A minibinder for a Bacteroidales Ala-tRNA(Pro) hydrolase

The binder covers a patch of the Bacteroidales Ala-tRNA(Pro) hydrolase where strands, loops and helices meet. Hydrophobic side chains lie there among charged ones, many of them basic. What this document describes as a structure or an effect on binding is computed, not measured.

Target sequence: MTREETVLNYLREHNIPFTNYNHPEGKTIEEAKRWWKEDGSVHCKNLFFRNHKGNKHYLVCFNCDYDLDIHELEHILKESLVSKGLPSCGKLSFASPERMMKYLGLKPGSVSPFGLINDEEHHVHLFLDENLKDAESLSFHPNDCRGTVVISREAFKQYLDGIGNTYEYIKLY

Starting binder, 67 residues: MKFKSAEELIEYLKRQAEEYAKRAKNDPEAAKLAEKYAEAAEVIAYAYEHIFIGEDIGEEFLDDILD

Co-folded model of the target and the binder:
């Protein structure tokens, strides 16, 4: 079963509405933009980080039209974690390909919140930019950069509430 | 080791991958390192190309790559 098939089957089995389409490989936003349908959905950047100690991992999702500063991101995540009584991330670092495969079952270029399906221990914490709440629908790769899943705000919330991982909306920009 | 930008870090990682690839034919550990560095460059290039990094941030990433 392919990575894409695993995602689509998961959504169907959990009665989470979606549509999808396939296209040539698009590992970067610039490459992928060529194949996006004009459907009004918000496409996201999905970044995978670890804390200083390397024992906690974070997936950060936000509108692909924006850029983040890593030091500002670190500050934002640190404040949010502390406000919830959770250990600070300390110095934030990129997660290695090995960590990406271990916790999300993904390779570089295919990072997606649907990687949480592979996180059986629910180890990864998901940060979502709060402006994503204003999108009527969102687009993500189905763990394979040759596909795109389009999912409504409501269906995505259903996914998040059922996947088992902790998540929160925060102001990233 | 310090990098002024994601592009500088990517260039470094790609250069390391190329250097180890030259040895890979006769050295399985060099082949392994070549792949590690090449894949690490992809992490930065494909997901983080728009994230602004300053000095020192690449050091912890490199530590993770090197074990």
């Amino acid at each position: 079963m392919t990575r894409e098939e695993t995602v689509l089957n998961y959504l169907r089995e959990h009665n989470i509405p979606f549509t999808n389409y396939n296209h040539p490989e698009g590992k970067t936003i610039e490459e992928a933009k060529r194949w996006w349908k004009e459907d009004g959905s918000v496409h996201c950047k999905n970044l995978f980080f670890r804390n200083h100690k390397g024992n906690k991992h974070y997936l950060v999702c936000f509108n692909c039209d924006y850029d983040l500063d890593i030091h500002e991101l670190e500050h934002i995540l640190k404040e949010s974690l502390v406000s919830k009584g959770l250990p600070s991330c300390g110095k934030l670092s990129f997660a290695s390909p090995e960590r990406m495969m271990k916790y999300l079952g993904l390779k570089p270029g295919s990072v997606s919140p649907f990687g949480l399906i592979n996180d059986e221990e629910h180890h990864v914490h998901l940060f979502l930019d709060e402006n994503l709440k204003d999108a009527e629908s969102l687009s993500f790769h189905p763990n394979d950069c040759r596909g795109t899943v389009v999912i409504s705000r409501e269906a995505f919330k259903q996914y998040l509430d059922g996947i088992g991982n902790t998540y929160e909306y925060i102001k990233l920009y | 080791m310090k990098f002024k930008s994601a592009e500088e870090l990517i260039e470094y990682l790609k250069r390391q991958a190329e250097e180890y690839a030259k040895r890979a034919k006769n050295d399985p550990e060099a082949a392994k390192l070549a792949e590690k560095y090449a894949e690490a460059a992809e992490v930065i290039a494909y997901a983080y190309e728009h994230i602004f990094i300053g000095e020192d941030i690449g050091e912890e990433f490199l530590d993770d790559i090197l074990d």

The binder meets the target through its second and third helices and the loop between them. Each trial mutates the baseline, meaning the best design so far, and is compared with it.

Trial 1. The mutation p.Val43Ile has a strongly negative predicted effect. In the second helix, binder Val43 rests against target Pro97, Met100 and Pro108. With isoleucine, the complex cannot be modelled with confidence, so there are no new contacts to inspect. The site may be sensitive to side-chain shape. Valine stays.

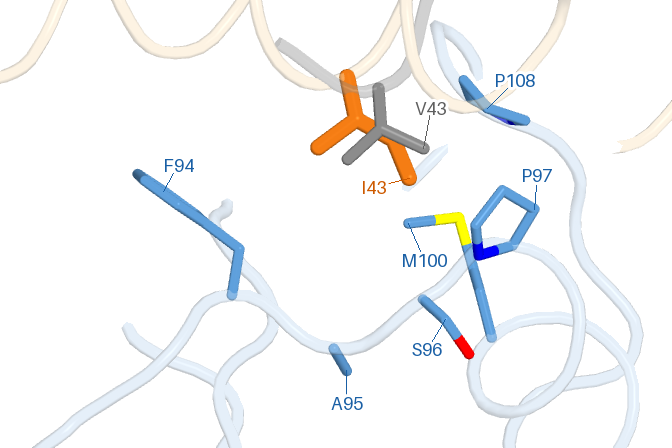
Binder p.Val43Ile near target Pro97, Met100 and Pro108, with the old side chain gray, the new one orange and target residues blue. Dashes in these pictures mark polar contacts in a single prediction; the text counts only contacts that most of the models share.

Trial 2. With p.Phe61His, predicted binding is essentially unchanged. Binder Phe61, in the third helix, lies against target Phe94, whereas histidine leans on target Lys91. Binder Glu60 also trades a hydrogen bond to target His52 for a salt bridge to that lysine. These exchanges may cancel out, and the baseline keeps phenylalanine.

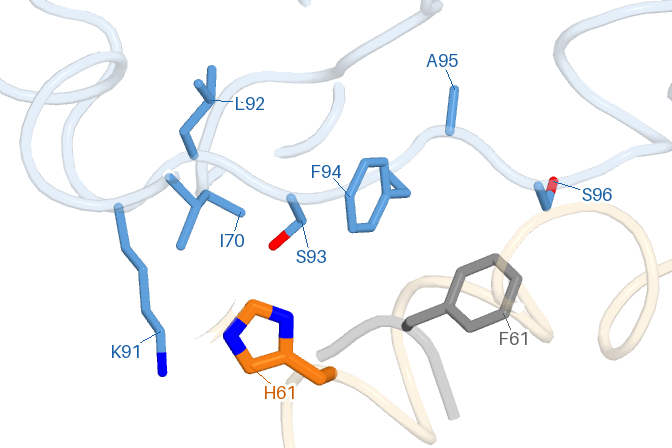
Binder p.Phe61His with target Lys91 and Phe94.

Trial 3. Combining p.Glu39Gly and p.Phe52Leu gives a design predicted to bind much more tightly. In the second helix, glycine only grazes target Pro97, where glutamate sat against it. In the loop, Leu52 preserves the backbone hydrogen bonds to target Leu68 and Ile70 and the contact with target Asp69, and adds packing against Leu68. Binder Asp64 gains a hydrogen bond to target His52. Either mutation could be responsible, and both enter the baseline.

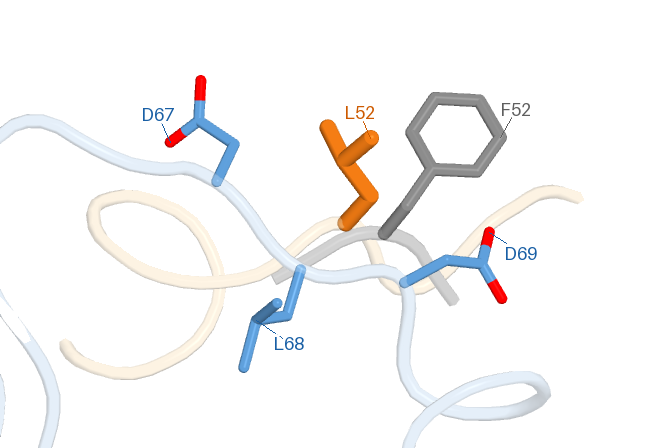
Binder p.Phe52Leu with target Asp67, Leu68 and Asp69.

Trial 4. After p.Glu42Asp and p.Ile65Leu, the modelled interaction gets much weaker. Binder Glu42, in the second helix, forms a salt bridge with target Lys27. Aspartate keeps the contact with target Pro108 but loses the bridge, plausibly because it is one carbon shorter. In the third helix, Ile65 lies on target Phe94, while leucine merely brushes target Ser96 and Pro97. This trial cannot separate the two effects, and neither mutation is kept.

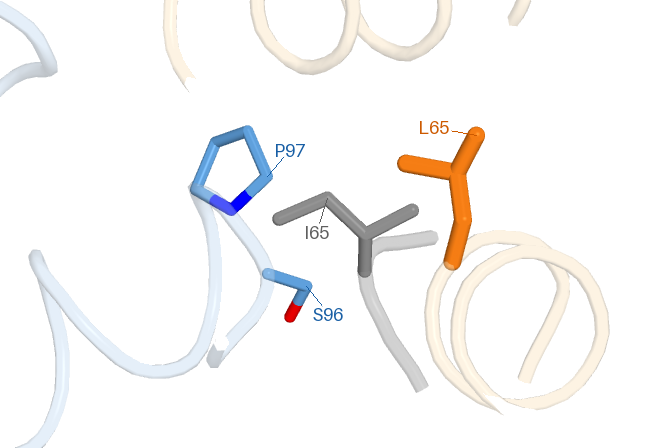
Binder p.Ile65Leu near target Ser96 and Pro97, with the old binder laid onto the new pose.

Trial 5. The p.Ala6Phe variant is expected to be a far weaker binder. Ala6 lies in the binder's first helix and has no lasting contact with the target, yet the variant has no reliable placement. Contacts do not explain this, though a bulky ring might disturb the binder's own fold. Alanine remains.

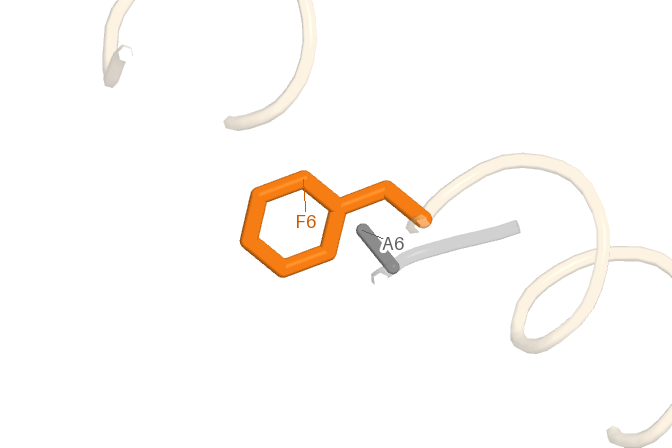
Binder p.Ala6Phe, with no target residue close enough to draw.

Trial 6. For p.His50Gln with p.Glu60Asp, predicted binding is sharply reduced. Binder His50, at the end of the second helix, touches target Thr28, Ile29 and Lys45. Its side chain hydrogen-bonds to the Ile29 backbone, and its backbone to Lys45. Binder Glu60, in the third helix, hydrogen-bonds to target His52 and touches target Lys91. The variant gives no trustworthy pose. Losing the ring or shortening the acid could each be costly, and both mutations are dropped.

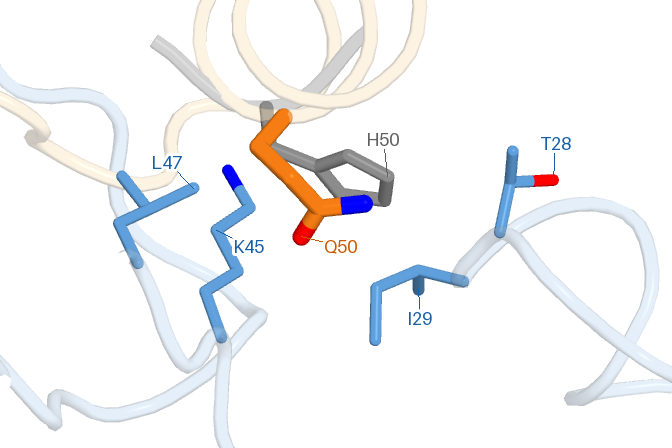
Binder p.His50Gln near target Thr28, Ile29 and Lys45, with the variant laid onto the earlier pose.

Trial 7. The mutation p.Ile51Leu leaves predicted binding about the same. Either side chain reaches from the binder's loop to target Leu47, Leu68, Ile70 and Phe94, with leucine exchanging a contact with target Asp69 for one with target Phe49. This hydrophobic cluster appears to accept both shapes. Isoleucine is retained.

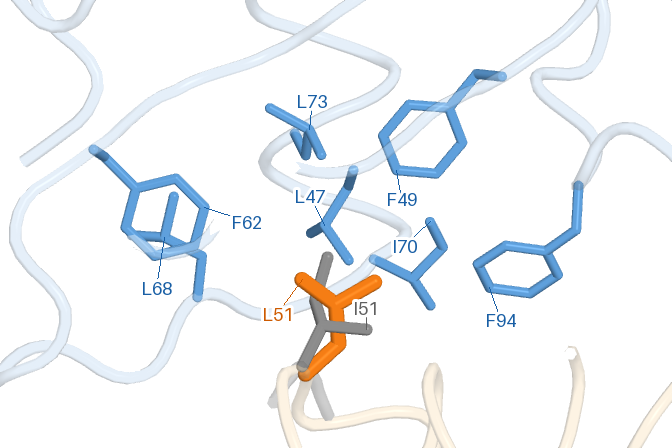
Binder p.Ile51Leu among target Leu47, Phe49, Leu68, Ile70 and Phe94.

Trial 8. With p.Glu42Met, the design is predicted to bind far more weakly. Methionine still touches target Pro108 but has no charge to pair with target Lys27, and binder Tyr46 loses contact with target Lys27 and Thr28. Together with the aspartate variant, this suggests that position 42 needs both length and negative charge. Glutamate stays.

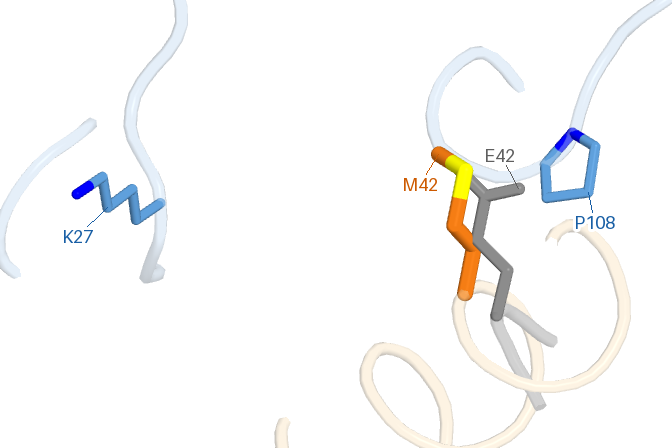
Binder p.Glu42Met with target Lys27 and Pro108.

Trial 9. Pairing p.His50Ala with p.Glu60Asp has a large negative predicted effect. Alanine lacks the ring that sits against target Thr28 and Ile29, and aspartate may fall short of target His52, but no dependable pose is available to check either idea. Because p.Glu60Asp accompanies both His50 substitutions, it alone could explain both losses. The baseline stands.

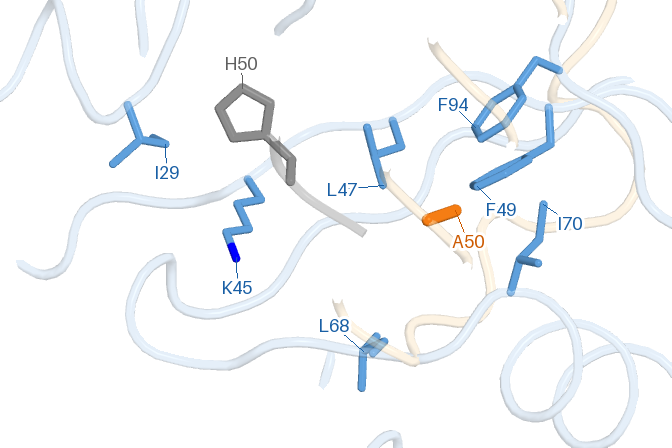
Binder p.His50Ala near target Ile29, Lys45 and Leu47, with the variant laid onto the earlier pose.

Trial 10. The mutation p.Asp64Asn makes the modelled interaction much weaker. From the third helix, binder Asp64 forms a salt bridge with target Arg50 and hydrogen bonds with target His52 and Ser93. The variant's placement is uncertain. Asparagine has nearly the same size but is neutral, so charge probably matters here. Aspartate is kept.

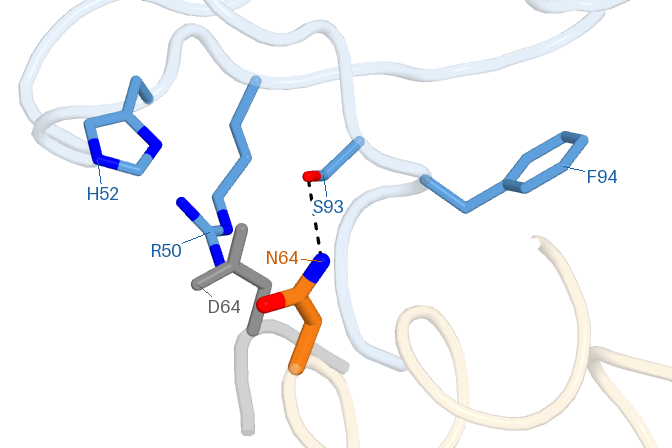
Binder p.Asp64Asn with target Arg50, His52 and Ser93.

Trial 11. With p.Val43Leu, predicted binding is improved. In this baseline, valine touches target Phe94, Pro97, Met100 and Pro108, and leucine keeps only the prolines. Elsewhere, binder His50 gains contact with target Leu47, and binder Asp64 a salt bridge to target Lys91, although other contacts disappear. The contacts offer no simple explanation. Leucine branches farther from the backbone than valine or isoleucine, which may suit this helical site better. It joins the baseline.

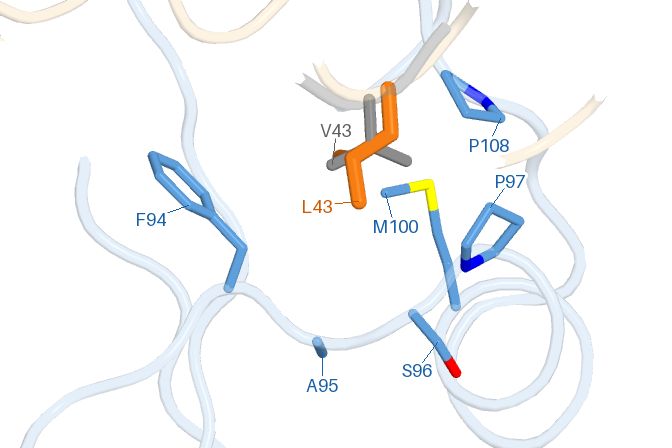
Binder p.Val43Leu with target Phe94, Pro97, Met100 and Pro108.

Trial 12. On the updated baseline, p.Ala6Phe has a strongly negative predicted effect. This time there is a pose to examine, and the ring has no persistent target contact. Binder Ile51 loses touch with target Asp69, and binder Ile53 with target Phe94, while new contacts appear elsewhere. An indirect effect through the binder's fold again seems plausible, and alanine stays.

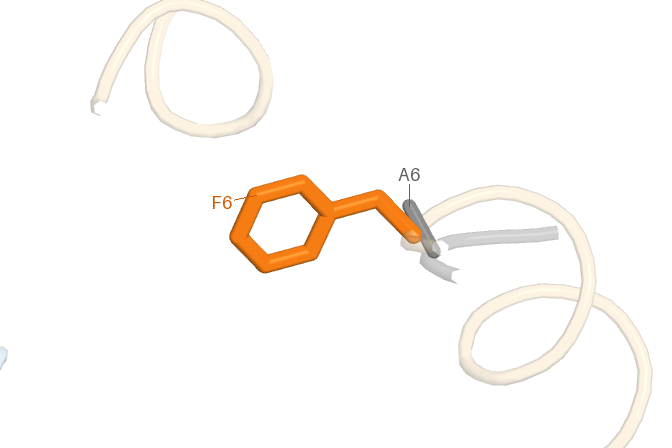
Binder p.Ala6Phe, with no target residue within drawing distance.

Trial 13. The design carrying p.Asp67Leu is expected to be a much weaker binder. Asp67, the binder's last residue, forms a salt bridge with target Arg50. Leucine loses it, although the backbone still hydrogen-bonds to target Arg99 and now also to target Ser96. Backbone bonds apparently cannot replace an acid beside these arginines, so the mutation is discarded.

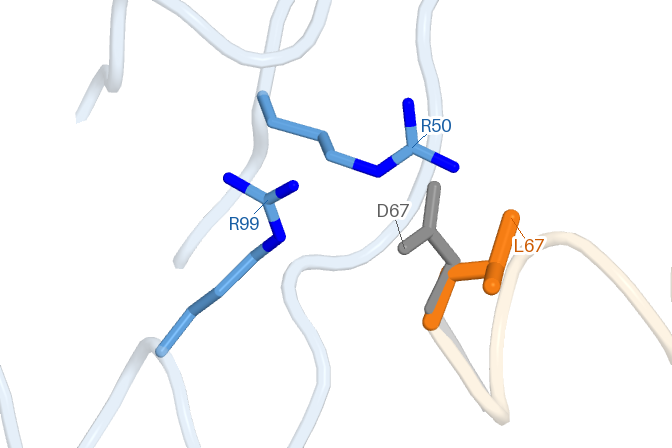
Binder p.Asp67Leu with target Arg50 and Arg99.

Trial 14. Introducing p.Ile65Glu greatly reduces predicted binding. Binder Ile65 now only skims target Phe94, Ser96 and Pro97, yet the glutamate variant cannot be placed reliably. A charge may be unwelcome beside this largely nonpolar surface, or the isoleucine may support the binder's own packing. It remains in the baseline.

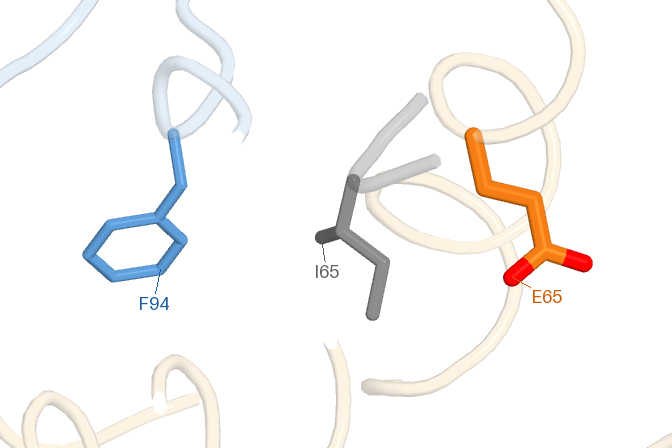
Binder p.Ile65Glu near target Phe94, with the variant laid onto the earlier pose.

Trial 15. The p.Ile57Glu variant is predicted to bind more tightly. In this baseline, Ile57 in the third helix makes no consistent target contact. Glutamate lies against target His71 and hydrogen-bonds to it, probably putting an idle position to use. The salt bridge from binder Glu42 to target Lys27 also reappears, and binder Leu43 reaches target Phe94 and Ser96, while binder Asp64 loses its bridge to target Lys91. The mutation is carried forward.

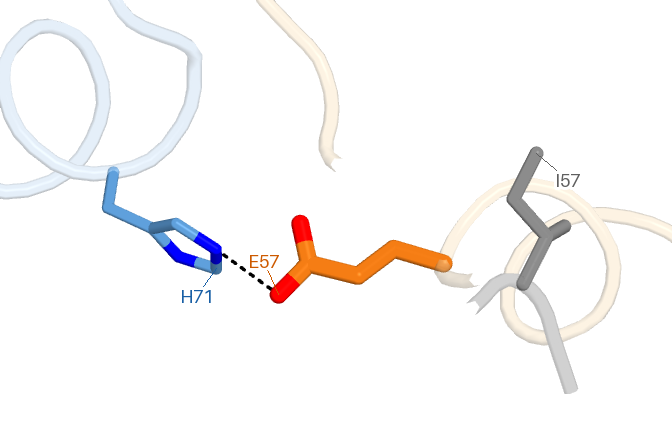
Binder p.Ile57Glu with target His71.

Trial 16. With p.Ala47Tyr, the modelled interaction becomes far weaker. Binder Ala47, in the second helix, touches target Phe94. Tyrosine adds contacts with target Leu47 and Phe49 and a hydrogen bond to the backbone of target Phe48, but binder Leu43 loses Phe94. More contacts need not mean a better fit, and the large ring may crowd the interface. Alanine is retained.

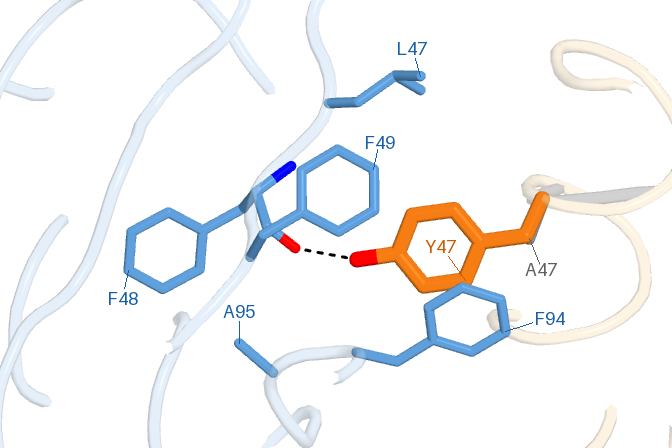
Binder p.Ala47Tyr with target Leu47, Phe48, Phe49 and Phe94.

Trial 17. On its own, p.Ile65Leu leaves predicted binding largely unchanged. Leucine, like isoleucine, makes only glancing contact with target Phe94, Ser96 and Pro97. This points to p.Glu42Asp as the likelier cause of the loss in trial 4, although the baseline has changed since then. Isoleucine stays.

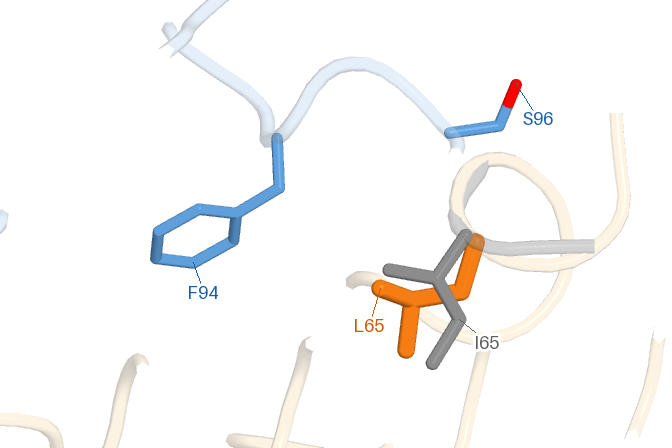
Binder p.Ile65Leu with target Phe94 and Ser96.

The best design overall comes from trial 15 and carries p.Glu39Gly, p.Val43Leu, p.Phe52Leu and p.Ile57Glu. It is predicted to bind much more tightly than the starting design, and its interface is modelled with confidence.

Final sequence: MKFKSAEELIEYLKRQAEEYAKRAKNDPEAAKLAEKYAGAAELIAYAYEHILIGEDEGEEFLDDILD

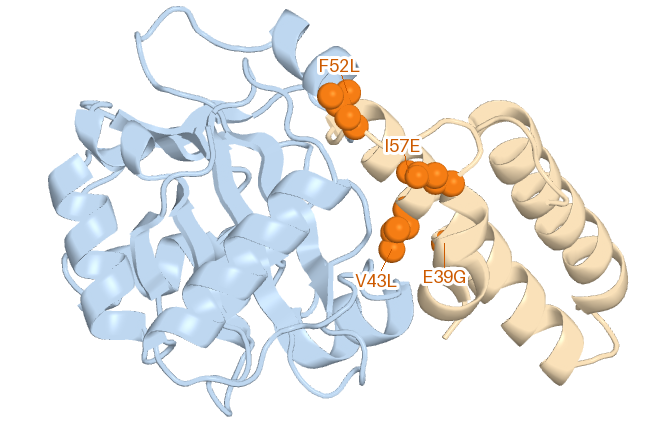
The final complex, with the target pale blue, the binder pale orange and side chains that differ from the start as orange spheres.

For this target, the predictions favor a hydrophobic centre around target Leu47, Ile70 and Phe94. The binder supplies leucine at 43, a small residue at 47, isoleucine or leucine at 51, and Ile53. Binder Leu52 pairs its backbone with target Leu68 and Ile70, though its benefit is never separated from that of Gly39. Position 61 tolerates phenylalanine or histidine, and position 65 either isoleucine or leucine.

Around that centre, the predictions favor acids on the binder: Glu42 for target Lys27, Glu57 for target His71, Asp64 for target Arg50, and Asp67 for target Arg50 and Arg99. Binder His50 and Glu60 are worth keeping, although they are only tested together. The changes to avoid are removing the charge at 42, 64 or 67, probably shortening Glu42, and placing isoleucine at 43, glutamate at 65 or a bulky ring at 6 or 47.